# Antibody recognition of the flagellar protein FlbD

Binding FlbD, a small flagellar protein from Bacillota, poses a problem of mixed chemistry. Its strands and loops place charged side chains beside greasy ones, among backbone groups that need hydrogen-bond partners. An antibody must cover this surface while compensating for the water it strips from polar atoms.

All structures and outcomes here are computed predictions, and none comes from an assay.

Target: MIYVTRLNGKVFALNCDLIETMEETPDTVITLTGGNKFVVSESIKVLIERIIEFRRNCQQFPMIEE

Starting antibody Fv: VH: EVQLVESGGGLVQPGGSLRLSCAASGFSVYNYFMHWVRQAPGKGLEWVAEFFSYLDVTYYADSVKGRFTISADTSKNTAYLQMNSLRAEDTAVYYCARGEPQLVGGVIYMDMGYWGQGTLVTVSS VL: DIQMTQSPSSLSASVGDRVTITCRASQSVDNELAWYQQKPGKAPKLLIYSATYLQSGVPSRFSGSRSGTDFTLTISSLQPEDFATYYCQQSYSTQDTFGQGTKVEIK

Numbering runs sequentially along each chain. Antibody residues are marked heavy or light, and all others belong to the target. Each mutant is built on, and compared with, the parent, the best design so far.

## The strands around K10 and Y3

The first mutant changes light S to K at position 93, in CDR-L3, where the serine's backbone hydrogen-bonds to target K10. By the score it is far inferior. No reliable binding pose emerges, plausibly because the added positive charge repels K10.

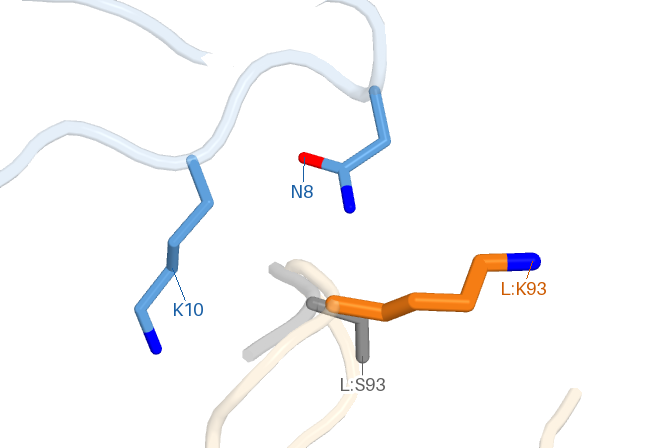
Light S to K at position 93 near target N8 and K10, with old side chains gray, new ones orange and target residues blue in the close-ups. Throughout, dashed lines are the polar contacts of just the one model drawn; only those that persist from model to model count as bonds in the text.

Heavy F to L at position 52 alters a CDR-H2 residue resting on target Y3. This mutant is superior by the score and becomes the parent. Leucine keeps that contact. Heavy F33 now meets V11, heavy N31 bonds to Y3 and heavy Y54 to E53, although heavy L55 leaves Y3. A smaller hydrophobe may let its neighbours settle closer.

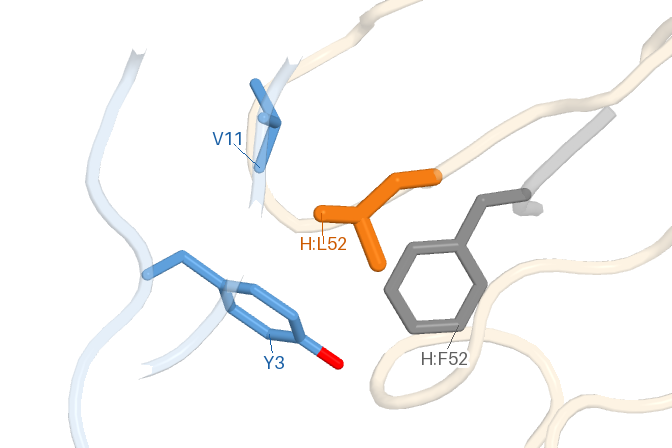
Heavy F to L at position 52, with target Y3 and V11.

Two heavy changes come together: Y to G at position 59 and G to R at position 106. The tyrosine lies against G9 and K10 and hydrogen-bonds to the backbone of G9 and V11; the glycine, in CDR-H3, pairs with N15's backbone. The result is far inferior. Heavy G59 holds nothing, while heavy R106 trades N15 for L18, L32 and T33. Nearby contacts with M1, L14 and N15 disappear, suggesting a displaced loop, though neither change is isolated.

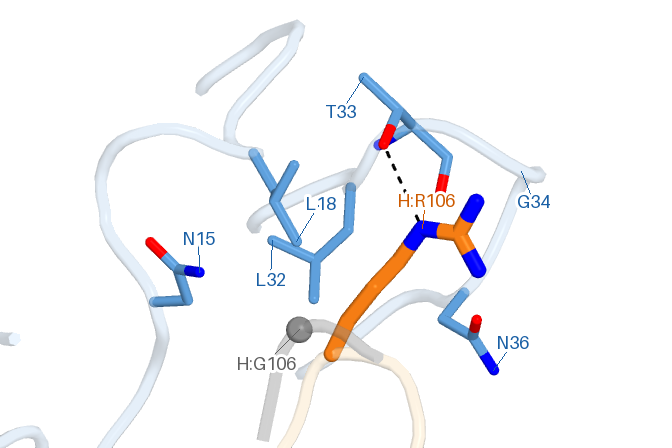
Heavy G to R at position 106, with target N15, L18, L32 and T33.

Heavy Q to H at position 102 replaces a CDR-H3 residue with no lasting target contact. The score is essentially unchanged, and the parent stays. Histidine finds no partner either.

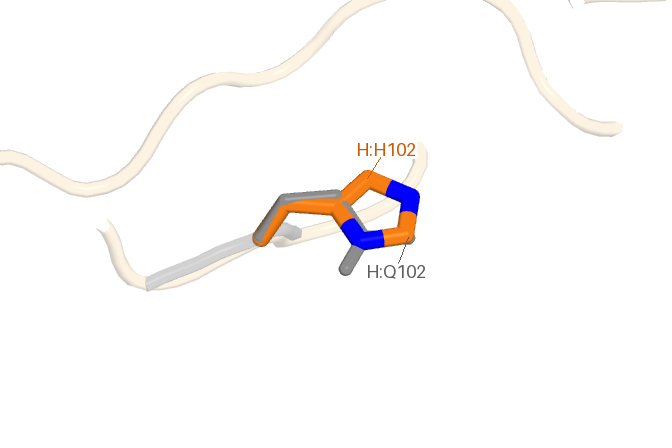
Heavy Q to H at position 102, with no target residue close enough to draw.

Light S to G at position 91 removes a side chain that only grazes R6 and K10. Mutant and parent are comparable, so the serine stays. Glycine is equally peripheral, suggesting that the hydroxyl contributes little.

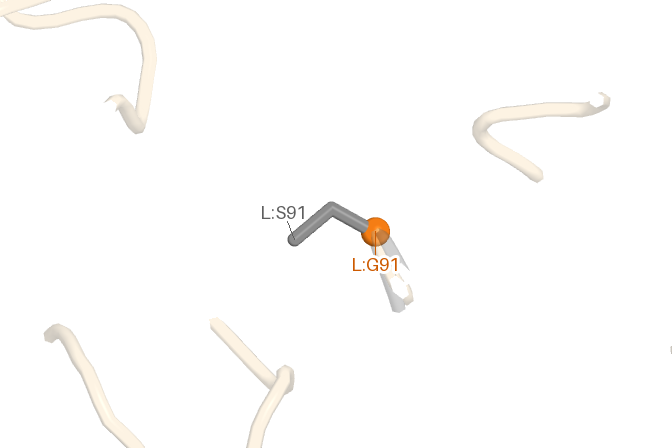
Light S to G at position 91, with no target residue near enough to show.

## CDR-H3 and the target's loops

The next mutant combines heavy S to L at position 53 with heavy P to Y at position 101. Neither original residue touches the target consistently. The pair proves superior by the score and is carried forward. Heavy L53 remains uninvolved, but heavy Y101 packs against M1, Y3, P62 and I64, hydrogen-bonds to Y3 and pairs its backbone with E65. Heavy Y32 and Y54 also reach P62 and F61, so the target's C-terminal tail appears to be drawn in.

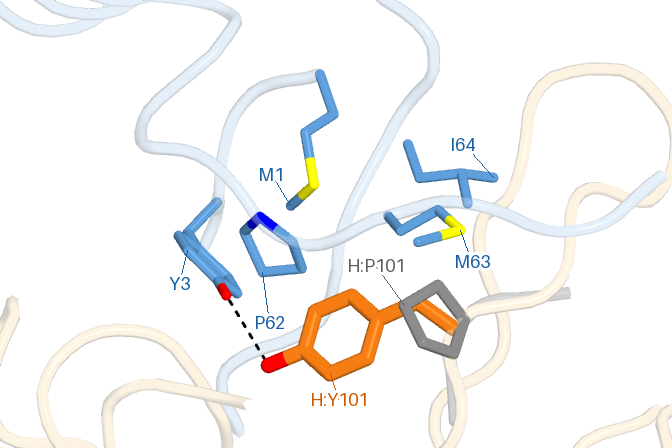
Heavy P to Y at position 101, with target M1, Y3, P62, M63 and I64.

Heavy Y to P at position 101 reverses just the change facing Y3 and the tail. The score rates it inferior. Proline makes no lasting contact, and neighbouring residues release F61, P62 and I64. This isolates a benefit of the tyrosine, probably because it offers an aromatic surface and hydrogen-bond donors that proline lacks.

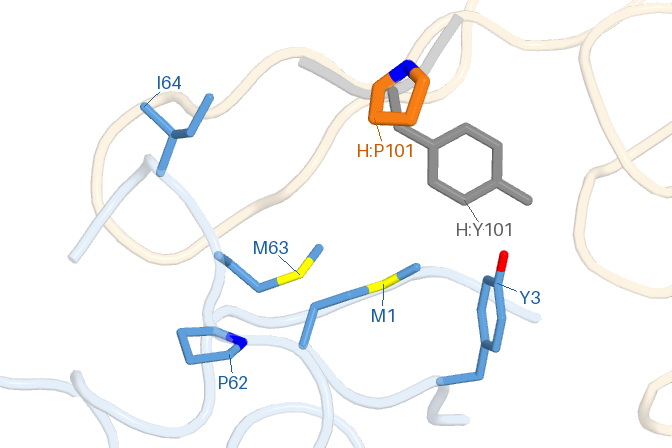
Heavy Y to P at position 101, with target M1, Y3, P62, M63 and I64.

Heavy G to H at position 105 adds a ring where glycine brushes N15 and L18. The score hardly moves, and the parent is kept. Histidine merely skims L32 and N36, while heavy L103 loses N15. This position seems to lie on the rim.

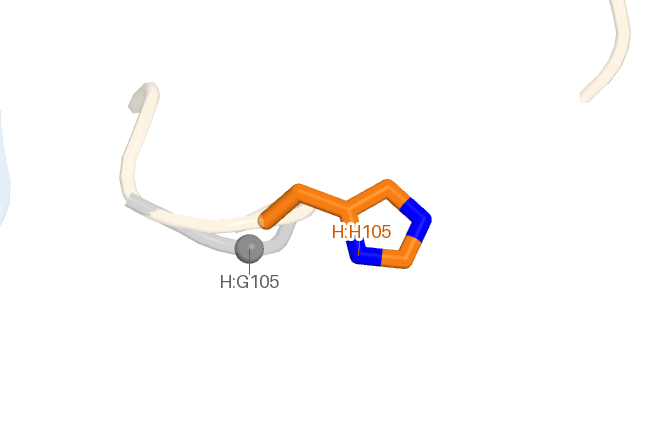
Heavy G to H at position 105, with no target residue within drawing range.

## CDR-H2 on the strand surface

Heavy E to R at position 50 reverses the charge of a residue salt-bridged to K10. The mutant is far inferior, with no dependable pose. As with lysine at light position 93, repulsion is a likely cause, here compounded by losing an ion pair.

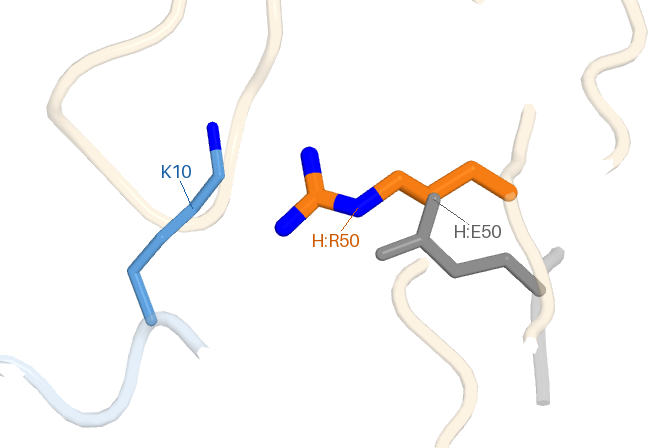
Heavy E to R at position 50, with target K10.

Heavy Y to P at position 54 accompanies heavy L to V at position 55. The tyrosine touches Y3, E53 and F61 and hydrogen-bonds to E53; the leucine covers Y3 and V11. By the score, the pair is far inferior. Valine keeps both partners, but proline retains only Y3, and heavy F33 and Y101 stop packing there. Losing the ring probably matters most, though the changes are not separated.

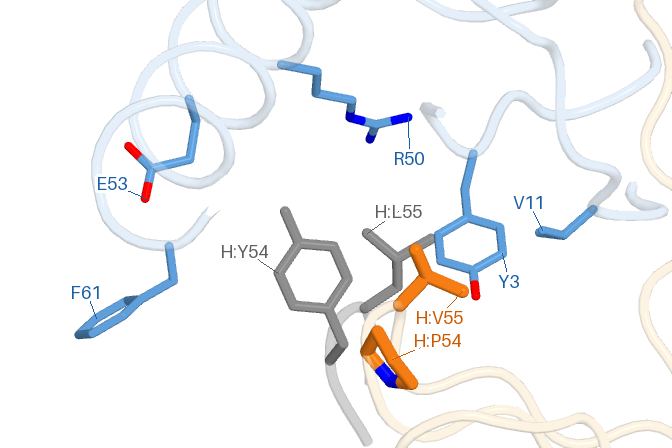
Heavy Y to P at position 54 and L to V at position 55, with target Y3, V11, E53 and F61.

Heavy L to Q at position 52 is paired with heavy G to F at position 106, altering the Y3 contact and the residue bonded to N15's backbone. This mutant comes out far inferior. Phenylalanine preserves the backbone bond and adds L18, L32 and N36, but glutamine scarcely reaches Y3, and heavy F33 and Y54 shed contacts. Disruption around Y3 may outweigh the added packing.

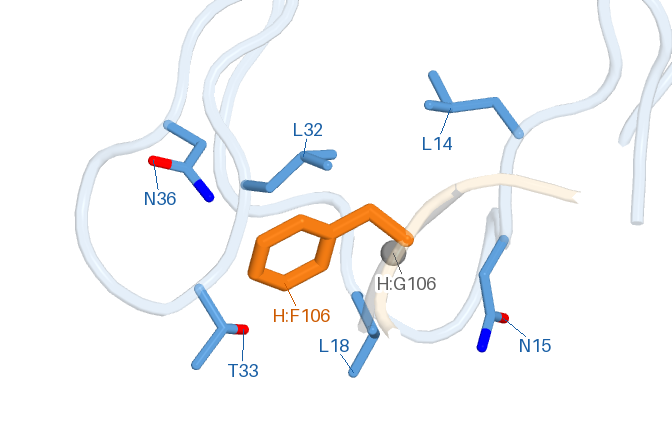
Heavy G to F at position 106, with target N15, L18, L32 and N36.

## The tail and the strand edge

Heavy Q to H at position 102 returns, in a parent whose glutamine now grazes I64 and E65. It is superior by the score and is adopted. Histidine packs against E65. The same change was neutral earlier, so its value probably depends on heavy Y101 bringing the tail within reach.

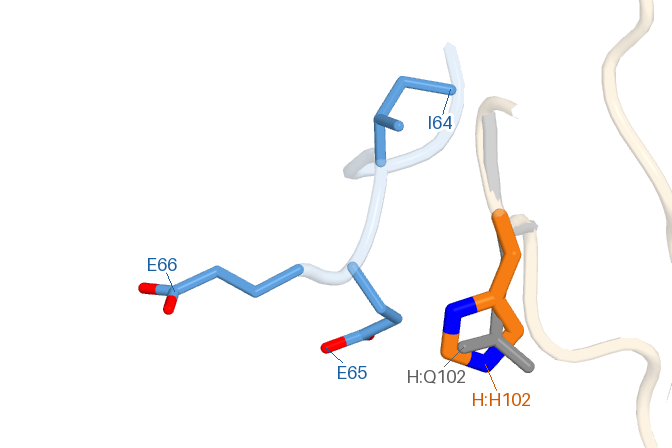
Heavy Q to H at position 102, with target I64, E65 and E66.

Heavy Y to V at position 59 removes the ring and hydroxyl that engage G9, K10 and V11. The score is level with that of the parent, which stays. Valine loses these contacts, while others appear at Y3, L14 and R50, perhaps compensating. The tyrosine seems dispensable, casting more suspicion on heavy R106 in the earlier pair, although glycine and valine need not behave alike.

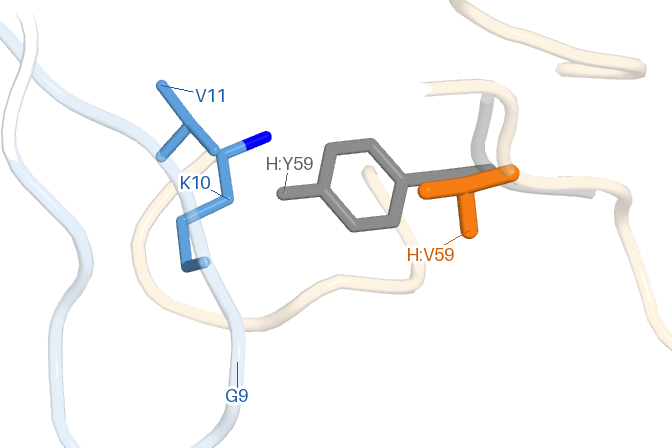
Heavy Y to V at position 59, with target G9, K10 and V11.

Heavy L to E at position 55 comes with heavy I to W at position 108. The leucine touches Y3 and V11; the isoleucine touches M1, A13 and I64 and pairs with A13's backbone. The combination is inferior. Glutamate loses V11, tryptophan exchanges I64 for L14, and CDR-H1 lets go of the tail. Either charge on a greasy patch or excess bulk could be responsible.

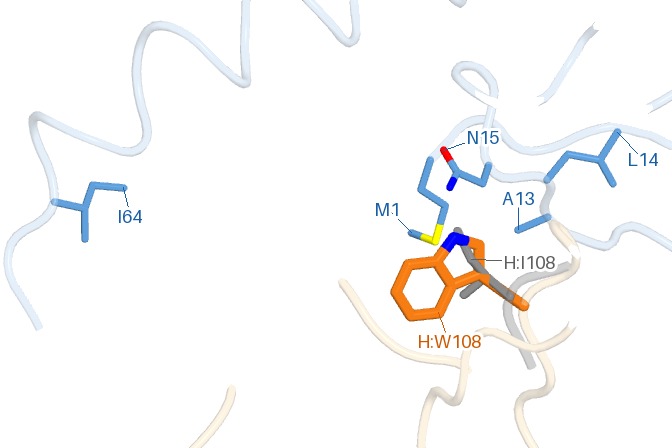
Heavy I to W at position 108, with target M1, A13, L14 and I64.

Heavy S to T at position 28, which has no regular target contact, joins heavy I to V at position 108, beside M1, A13 and I64. The score barely distinguishes this mutant, and neither change is kept. Threonine stays clear, while valine preserves all of isoleucine's contacts, suggesting that a compact branched side chain suffices.

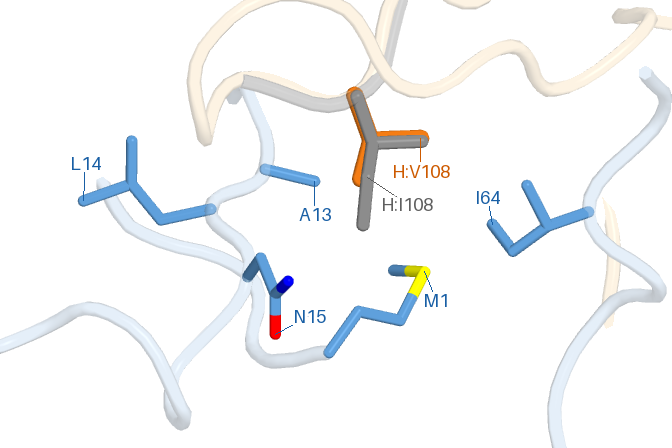
Heavy I to V at position 108, with target M1, A13 and I64.

## Where Y3 meets the tail

Heavy L to N at position 52, on Y3, is combined with heavy E to V at position 100, where glutamate sits against the like-charged E65. The outcome is inferior by the score. Valine removes that repulsion, and heavy R98 forms a salt bridge with E65. However, asparagine makes only glancing contact with Y3, and heavy Y54 loses E53. Any benefit of valine may be masked.

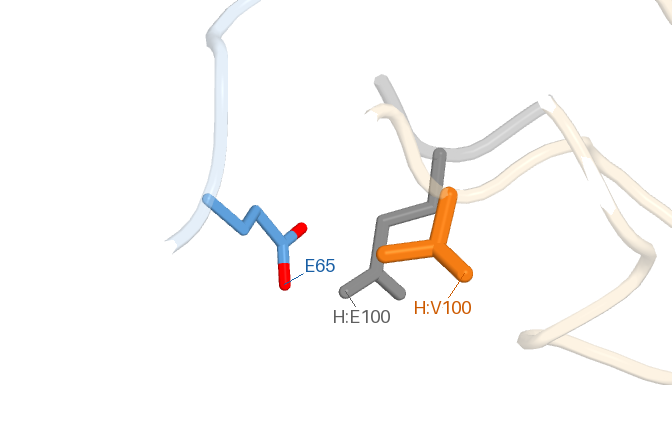
Heavy E to V at position 100, with target E65.

Heavy L to Q at position 52 now alters the Y3 contact alone. It is far inferior to the parent. Glutamine hardly touches Y3, heavy F33 loses it, and heavy Y54 stops packing on E53. Since phenylalanine and leucine both pack here and neither amide does, the site appears to need a hydrophobe. This change could also account for the earlier result with heavy F106.

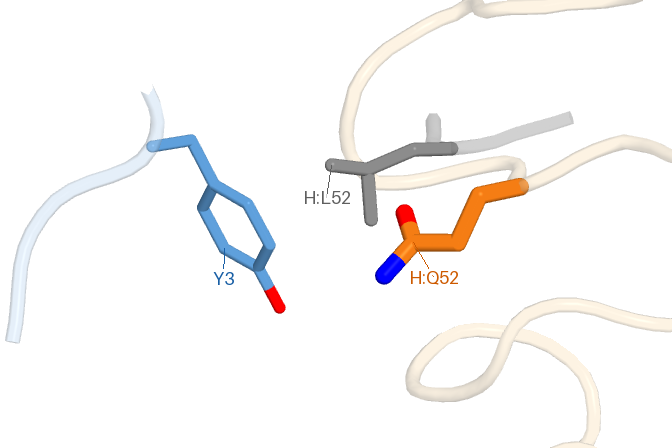
Heavy L to Q at position 52, with target Y3.

Heavy Y to R at position 32 replaces a CDR-H1 ring that lies on P62 and hydrogen-bonds to M63's backbone. The score marks it as inferior. Arginine bonds to the backbone of both and forms a salt bridge with E65, but neither it nor heavy Y101 packs on P62. Exposed polar contacts may be poor payment for uncovering the proline.

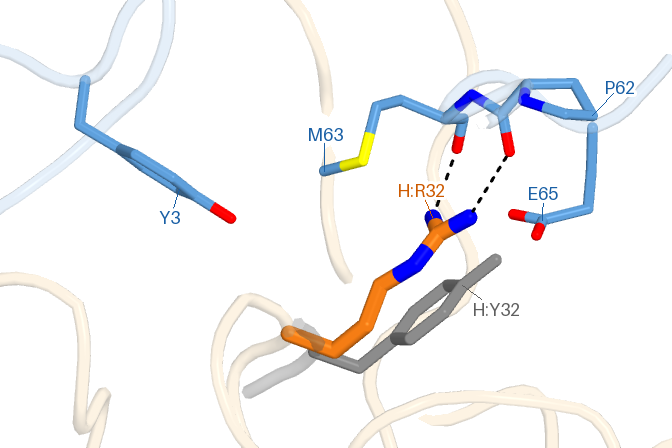
Heavy Y to R at position 32, with target Y3, P62, M63 and E65.

## The assembled interface

The best design carries four heavy changes: F to L at position 52, S to L at position 53, P to Y at position 101 and Q to H at position 102. By the score it is far superior to the start, and its interface is predicted with confidence.

Final antibody: VH: EVQLVESGGGLVQPGGSLRLSCAASGFSVYNYFMHWVRQAPGKGLEWVAEFLLYLDVTYYADSVKGRFTISADTSKNTAYLQMNSLRAEDTAVYYCARGEYHLVGGVIYMDMGYWGQGTLVTVSS VL: DIQMTQSPSSLSASVGDRVTITCRASQSVDNELAWYQQKPGKAPKLLIYSATYLQSGVPSRFSGSRSGTDFTLTISSLQPEDFATYYCQQSYSTQDTFGQGTKVEIK

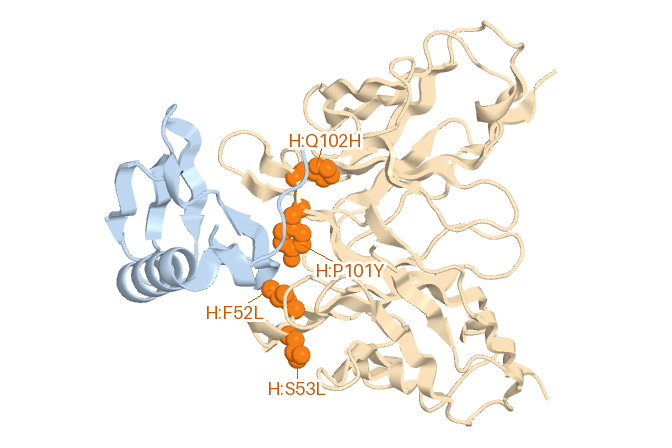
The final complex, with the target pale blue, the antibody pale orange and side chains that differ from the start as orange spheres.

The predictions favor an acidic setting for K10, supplied by heavy E50 and light D96, with no positive charge at heavy position 50 or light position 93. Around Y3 and V11 they favor hydrophobic packing: leucine at heavy position 52 rather than an amide, supported by heavy F33, Y54 and L55.

For the tail, they favor tyrosines at heavy positions 32 and 101 and, with those present, histidine at 102. Along the strand edge, heavy G106 and isoleucine or valine at 108 maintain backbone pairing with N15 and A13. Larger residues there appear only in inferior double mutants, so they warrant caution. Above all, the predictions discourage trading the packing on Y3 and P62 for polar contacts.